# Tuning a minibinder against an ECF sigma factor

A tyrosine on one of the target's helices is the landmark of this site, with a leucine-rich patch on one side and a cluster of arginines and lysines on the other. The target is an ECF-subfamily RNA polymerase sigma-70 factor from a Clostridiales bacterium, and the binder is a 73-residue, three-helix miniprotein. Every structure and outcome here was computed, with nothing measured at the bench.

Target sequence: MFQAEIRRIEKLLYRIAWSYMGSNADVEDAVQDALIKAWEKRESLRDLKQFRPWMSRILTNQCKDLLRKRKKWNFCPLEEAAAQEANAPEPDAPVLEAVSKLKPELSLLITLHYVDGYSIQDLANTLGIPESTVKTRMRSARKQIGKALLVELEEEAE

Starting binder: SSSEEKIIKLVIILGSVLIEDDKEEKEKIFKIVAKILSKMSESKREKIYEKAMKYDDGDNSEEIEKVFELASQ

This is the structural model for those sequences.
């Protein structure tokens, strides 16, 4: 049962991890650590309909914890972003450069919505946040990247 | 694929136009988008139009219509 639920949302888990982490190795570590924590906490999940927001929260918290540990050890986020481009890309998703520079929570929303086809309601239910928050974050994300995306398209048309 | 990425970029750009406060800059963006769309097949333009209207909050529909009309000329 637990394994079956994980397989149903595997793509979502890797989307979340990629929005926060800068390399394939870090993504795998974050997902593996989150799965271990989810197994340890599995009795706290009383309603299987809440599996997606519950698992998404555990993974998001794990990713944030890993990033905090790196700041404490004086790790440079810019070098991590450059390493991310040098590593193998996500298997299923187009990687838009302007989107990858957004804050992780905004980058995730743009990708799930426009690439994976999640509705605003699906995003709210899947991530466990209010629809109004999704809408506000989506508008902020579009505002931050609109001009950069246009520049990317103009360069490709050359 | 590069074609799907271009479609996604255009849909996001169209959604961002509402929050551009500078009327001159908004017009510039629409002209650039219309030029890019005019070089695409009618089938691809219709696909982008449907996605743009699907993801529009209902606030941009008139402006989106104008861009696609311009691209069809």
């Amino acid at each position: 049962m637990f394994q079956a639920e994980i397989r149903r949302i595997e793509k979502l888990l890797y989307r979340i991890a990629w929005s926060y982490m800068g390399s394939n190795a870090d993504v795998e570590d974050a997902v593996q650590d989150a799965l271990i924590k989810a197994w340890e906490k599995r009795e706290s999940l009383r309603d299987l309909k809440q599996f997606r927001p519950w698992m998404s929260r555990i993974l998001t918290n794990q990713c944030k914890d890993l990033l905090r540990k790196r700041k404490k050890w004086n790790f440079c986020p810019l070098e991590e972003a450059a390493a991310q481009e040098a590593n193998a890309p996500e298997p299923d998703a187009p990687v838009l450069e302007a989107v990858s520079k957004l804050k992780p929570e905004l980058s995730l929303l743009i990708t799930l919505h426009y690439v994976d086809g999640y509705s605003i309601q699906d995003l709210a239910n899947t991530l466990g946040i209010p629809e109004s928050t999704v809408k506000t974050r989506m508008r902020s994300a579009r505002k931050q990247i609109g001009k950069a995306l246009l520049v990317e398209l103009e360069e490709e048309a050359e | 694929s590069s074609s799907e990425e271009k479609i996604i970029k255009l849909v996001i750009i169209l959604g961002s136009v509402l929050i551009e406060d500078d009327k001159e800059e908004k017009e510039k963006i629409f002209k650039i988008v219309a030029k890019i769309l005019s070089k695409m097949s009618e089938s691809k333009r219709e696909k982008i139009y449907e996605k743009a209207m699907k993801y529009d909050d209902g606030d941009n529909s008139e402006e989106i219509e104008k861009v696609f009309e311009l691209a069809s000329q």

Below, residues numbered above 73 belong to the target, and all others to the binder. Each round modified the running best and was compared with it.

## Round 1: G15D

Once G15D was introduced, the design became a tighter binder in the prediction. The glycine, in helix 1, had only grazed target R142. Aspartate rested against Y114 and R142, hydrogen-bonding to the tyrosine and forming a salt bridge with the arginine. A short acid apparently suited this polar spot, and D15 was carried forward.

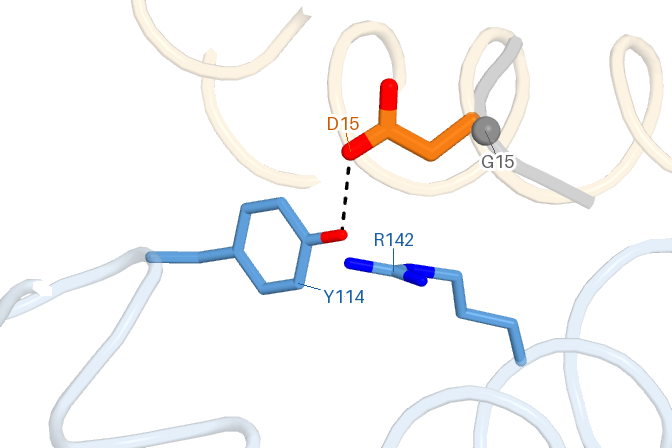
G15D beside target Y114 and R142, with the old side chain gray, the new one orange and target residues blue. Each close-up shows one of several predicted models, with close polar atoms joined by dashes; the description keeps to bonds found in a majority of the models.

## Round 2: E5F

Checked in silico, E5F looked like a downgrade and was dropped. Near the start of helix 1, glutamate had lain against target loop residues P94 and L96. Phenylalanine touched A93 and L96 instead, and binder I8 also lost P94. The rigid ring may have fitted the loop less well.

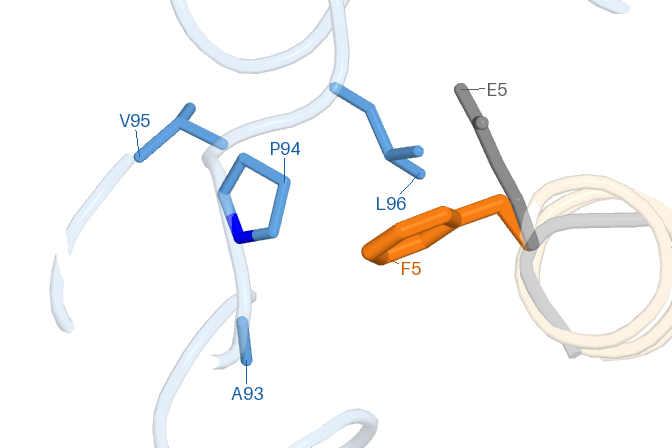
E5F with target A93, P94, V95 and L96.

## Round 3: K51E

The predicted consequence of K51E was weakened binding, so lysine stayed. From helix 3 it had just brushed target Y114, while glutamate made no lasting contact. So small a loss hardly explains the result, though the charge reversal could have affected the binder itself.

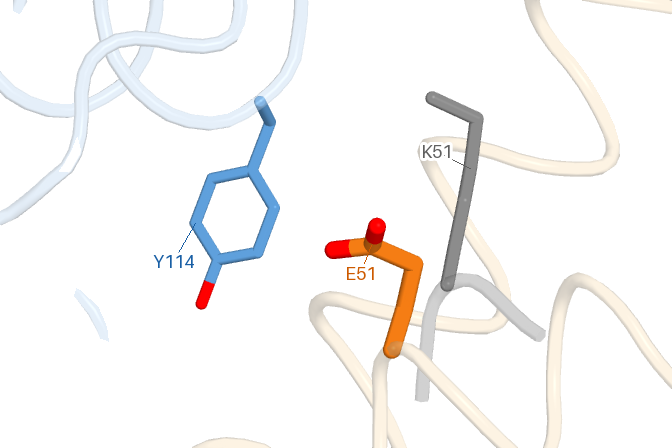
K51E with target Y114.

## Round 4: D15E

The modelled effect of D15E on affinity was detrimental, and aspartate remained. Glutamate still leaned on target Y114 but lost the hydrogen bond and all contact with R142. Farther off, binder E5 and K9 lost L96, I8 lost P94, and E5 picked up V95. The extra methylene may have shifted how helix 1 sat.

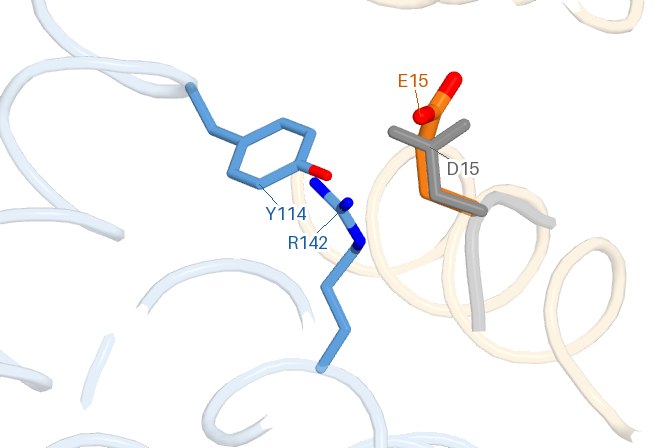
D15E with target Y114 and R142.

## Round 5: K9F

With K9F in place, the binder was predicted to fall far short of the running best, so K9 was retained. This helix 1 lysine had laid its hydrocarbon stem along target L96 and L149 and paired its charge with E152 and E156. The variant could not be placed reliably on the target. Presumably a ring could not serve both the leucines and the acids.

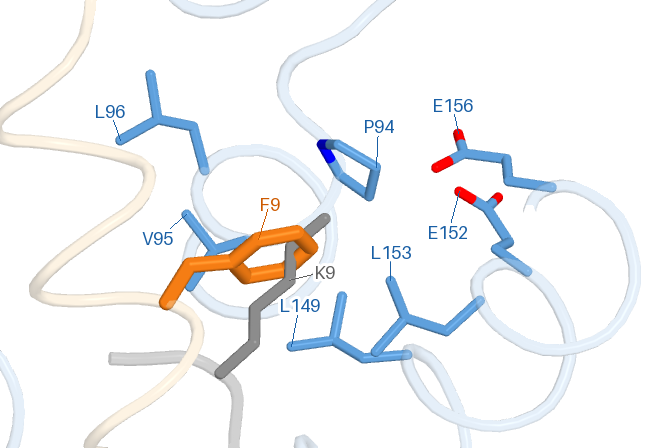
K9F with target P94, V95, L96, L149, E152, L153 and E156.

## Round 6: K6M and Y55F

Once K6M and Y55F were introduced, predicted binding was neither tighter nor weaker, and neither was kept. Methionine touched target L153 as lysine had. In helix 3, phenylalanine stayed against H113 and Y114 but lacked tyrosine's hydrogen bond to the H113 backbone. Binder D15 also lost R142. The hydroxyl seemed dispensable, although the replacements could have offset each other.

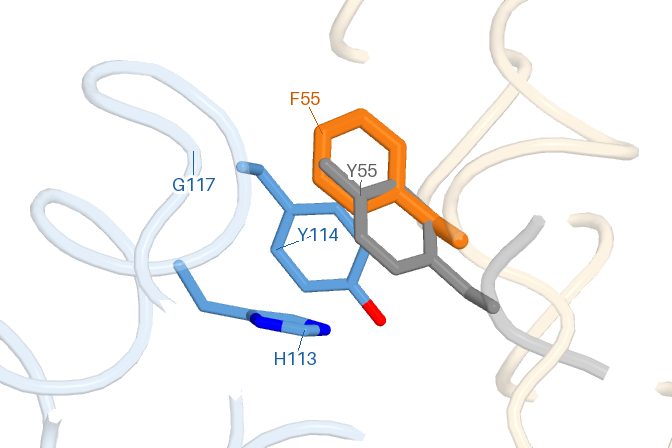
Y55F with target H113, Y114 and G117.

## Round 7: V11I and I12P

In silico, V11I with I12P looked like a severe downgrade, and both were discarded. V11 had touched target Y114, while I12 had nestled among Y114, I145 and L149. No trustworthy bound arrangement emerged for the variant. Proline is the likelier cause, since it disrupts a helix's backbone hydrogen bonds, but neither replacement was tested alone.

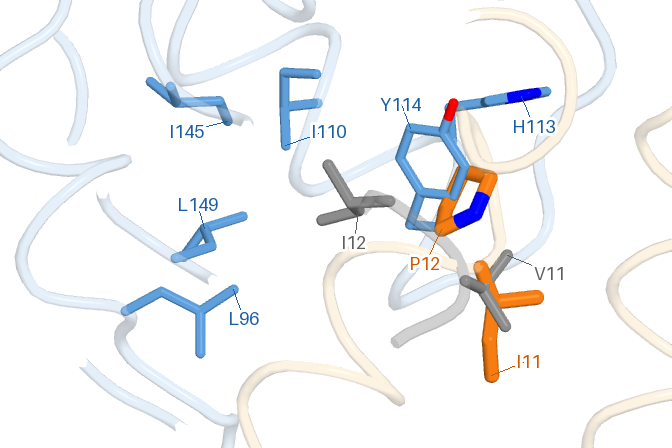
I12P and V11I, laid onto the earlier design's pose, with target L96, I110, H113, Y114, I145 and L149.

## Round 8: S16Y and Y55L

Together, S16Y and Y55L strengthened predicted binding, and both were carried forward. In helix 1, serine had touched only target R142, whereas tyrosine stretched across K143, G146 and K147. A glycine leaves room on a helix surface that a large side chain can cover.

Leucine gave up the hydrogen bond to H113 but kept contact with H113 and Y114 and added G117. Binder K51 also gained a hydrogen bond to the Y114 backbone. Broader coverage plausibly helped, though the credit cannot be divided.

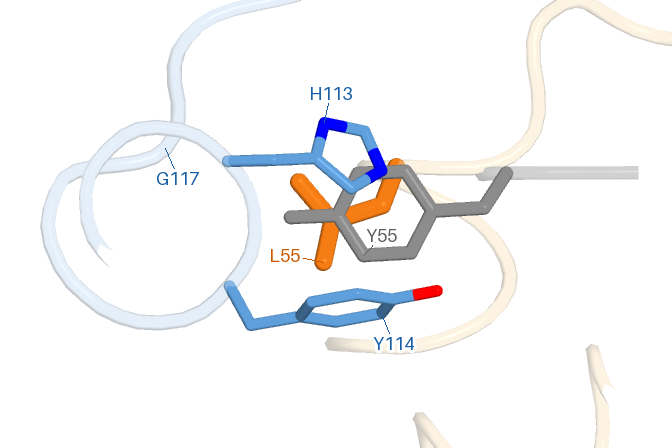
Y55L with target H113, Y114 and G117.

## Round 9: I19E

The computed effect of I19E on affinity was beneficial, and E19 joined the running best. At the end of helix 1, isoleucine had rested on target R139 and K143. Glutamate kept R139 and formed a salt bridge with R142, while binder D15 lost its own bridge to that arginine and E5 gained contact with P94. A flexible, unbranched acid seemed to suit this basic patch better.

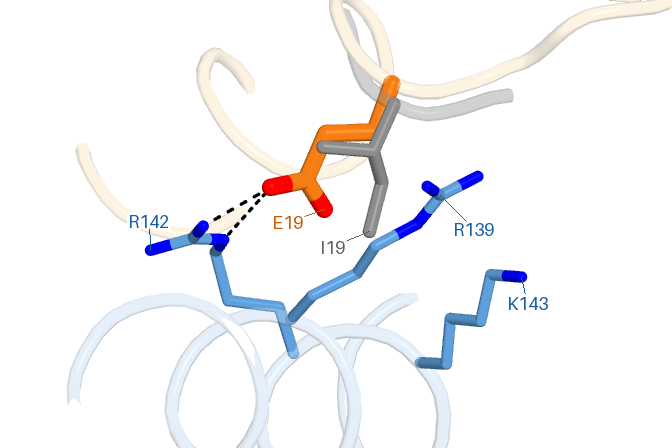
I19E with target R139, R142 and K143.

## Round 10: E19F

With E19F in place, the modelled binder badly underperformed the running best, which kept E19. Phenylalanine touched target R142 but lost both the salt bridge and the R139 contact. A stiff ring may have been a poor fit between the arginines, although these losses alone hardly explain so large a drop.

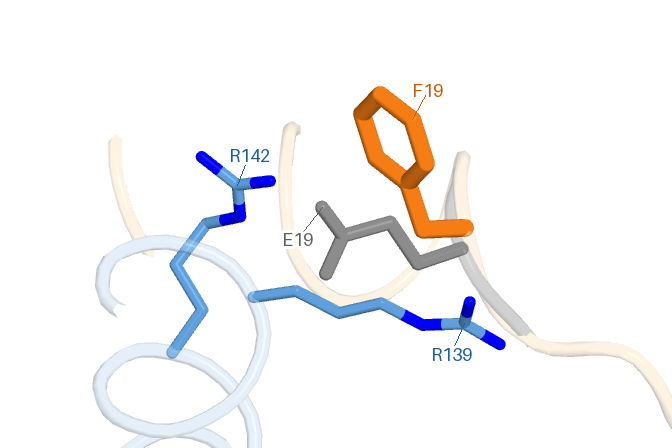
E19F with target R139 and R142.

## Round 11: K6R and L10V

After K6R and L10V went in, predicted binding was essentially unchanged, and the pair was left behind. Both helix 1 positions still touched target L153, and arginine added a salt bridge with E156. Either that bridge was worth little, as exposed ones often are, or the smaller valine cancelled its benefit.

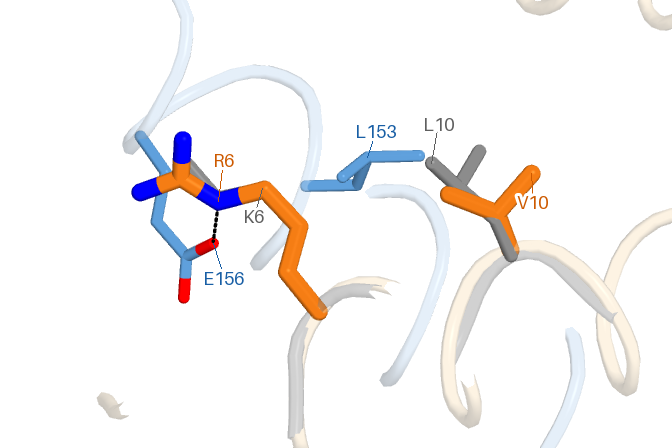
K6R and L10V with target L153 and E156.

## Round 12: I13V

Checked computationally, I13V looked like a wash, so isoleucine stayed. Valine reached the same target leucines, L149, L150 and L153, although I29 in binder helix 2 lost L150. The patch apparently tolerated a slightly smaller hydrophobic residue.

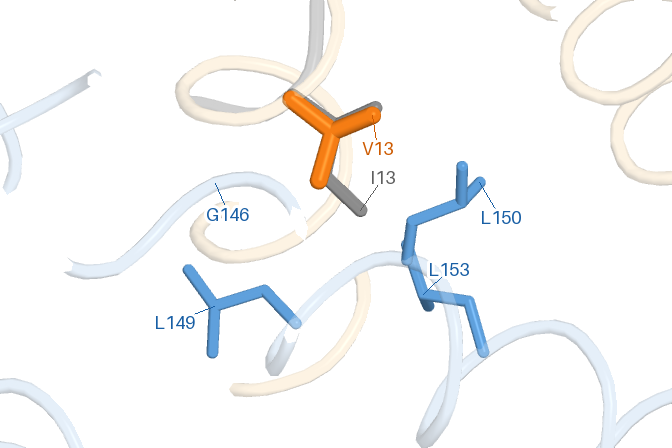
I13V with target G146, L149, L150 and L153.

## Round 13: D15E and K35R

D15E with K35R weakened predicted binding, and neither was adopted. This time glutamate preserved aspartate's contacts, including the Y114 hydrogen bond, and added a salt bridge to R142. Binder E19 gained a bridge to R139, while E4 lost P94. Position 35, in helix 2, stayed clear of the target with either residue. The contacts do not explain the decline, but it agrees with round 4, where D15E was tested alone.

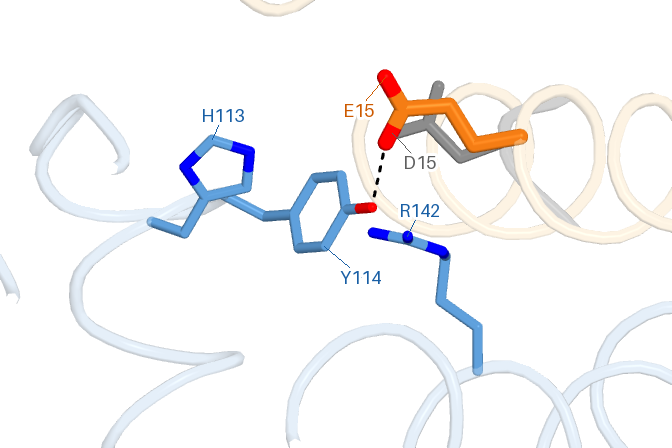
D15E with target H113, Y114 and R142.

## Round 14: Y16M and V33Y

No net effect on affinity was predicted for Y16M with V33Y, and the running best stood. Methionine kept target G146 and K147 but lost R142 and K143. In helix 2, tyrosine settled against L150, which valine had only skimmed. Elsewhere, binder I8 gained L96 and E19 lay closer against R142, while E4 and E5 lost P94. Gains and losses may have balanced.

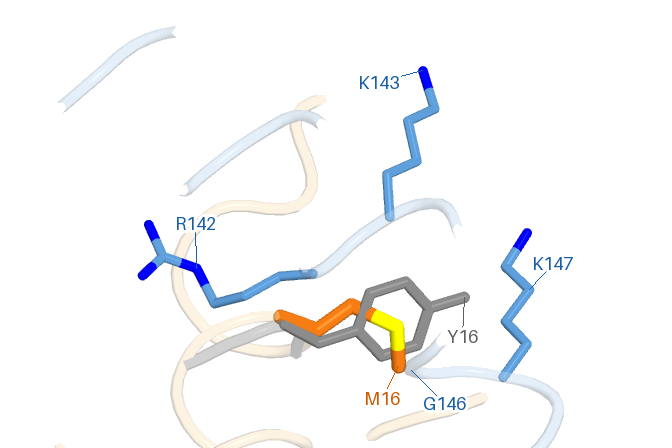
Y16M with target R142, K143, G146 and K147.

## Round 15: K35H

With K35H in place, the binder appeared to match the running best in the model, and lysine was retained. Neither side chain engaged the target consistently, so position 35 probably lay outside the working interface.

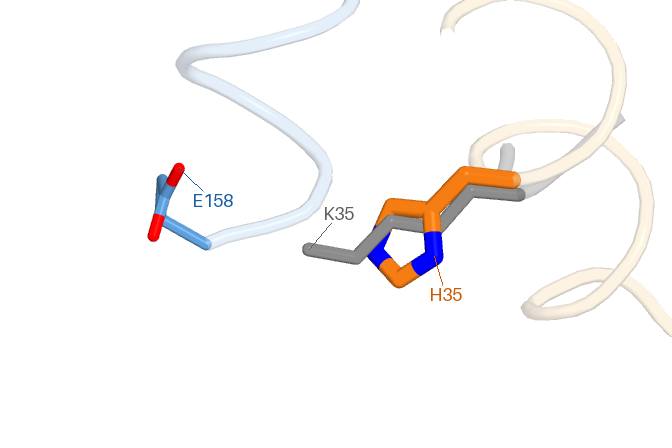
K35H with target E158.

## Round 16: K6P and D15T

Once K6P and D15T were introduced, the design became a weaker predicted binder and was set aside. Proline lost target L153. Threonine still hydrogen-bonded to Y114 but no longer reached R142. Binder K9 lost L96 and Y16 lost K147, although K51 gained contact with Y114. Either a distorted helix 1 or the missing acid could have been responsible.

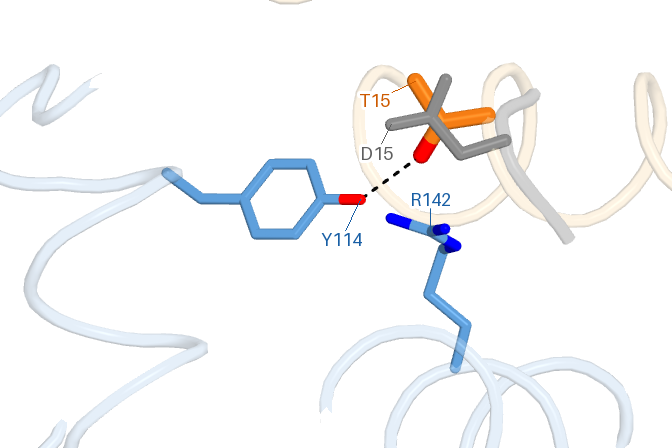
D15T with target Y114 and R142.

## Round 17: E5S and E19R

In silico, E5S with E19R looked like a downgrade, and neither was kept. Serine traded the P94 and L96 contacts for a hydrogen bond to the target's V95 backbone. Arginine lost R139 and put a positive charge beside R142, where the salt bridge had been. Binder K9 slipped from L149 and L153 toward E152, and I12 lost I145. Repulsion is a plausible cause, but it was not isolated.

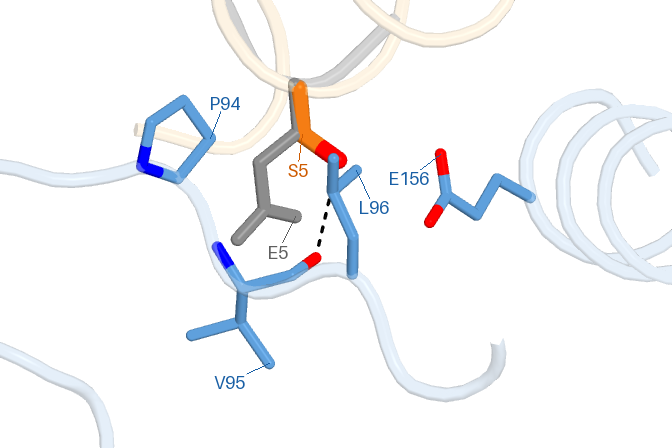
E5S with target P94, V95, L96 and E156.

## Round 18: E19M

E19M preserved predicted binding, and glutamate stayed. Methionine lay along target R139, R142 and K143 without a salt bridge, while binder D15 regained its bridge to R142. Charge at position 19 thus seemed optional, perhaps because a flexible chain could follow the basic side chains while D15 paired with the arginine.

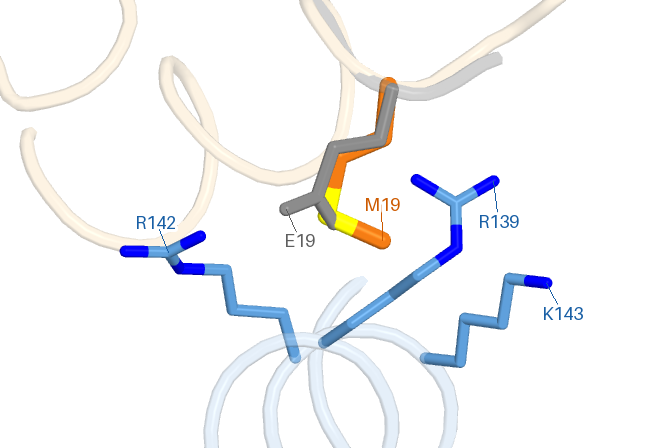
E19M with target R139, R142 and K143.

## The best design

The overall best came from round 9 and carried G15D, S16Y, I19E and Y55L. It was predicted to bind far better than the start, with a confidently modelled interface.

Final binder: SSSEEKIIKLVIILDYVLEEDDKEEKEKIFKIVAKILSKMSESKREKIYEKAMKLDDGDNSEEIEKVFELASQ

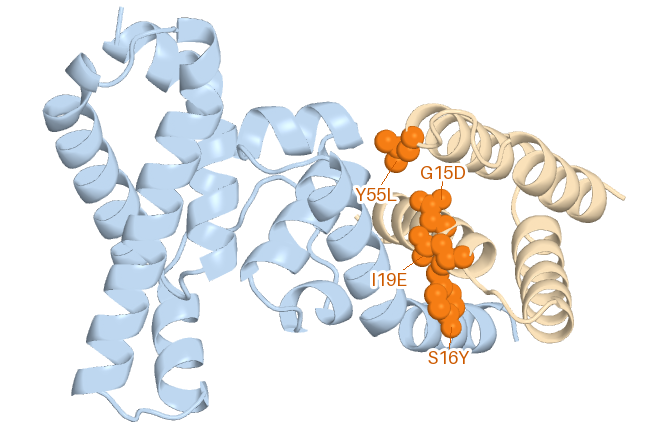
The final complex, with the target pale blue, the binder pale orange and side chains that differ from the start as orange spheres.

## What this target wants

The predictions favor an unbroken helix 1 with a hydrophobic face: V11 and I12 at target Y114, and L10 and I13 on the leucine patch, where valine was tolerated. Position 9 appears to need a long, positive side chain that crosses the leucines to reach E152 and E156.

On the basic side, they favor aspartate at 15, between Y114 and R142, and flexible glutamate or methionine at 19. A large residue at 16, over G146, and leucine at 55, beside H113 and Y114, did well as a pair. E5 and K51 were worth keeping, while position 35 seemed to matter little.

The models argue against phenylalanine at 5, 9 or 19 and glutamate at 15 or 51. Proline in helix 1 and arginine at 19 also look best avoided, though both were tested only alongside other replacements. An added salt bridge did not by itself guarantee better predicted binding.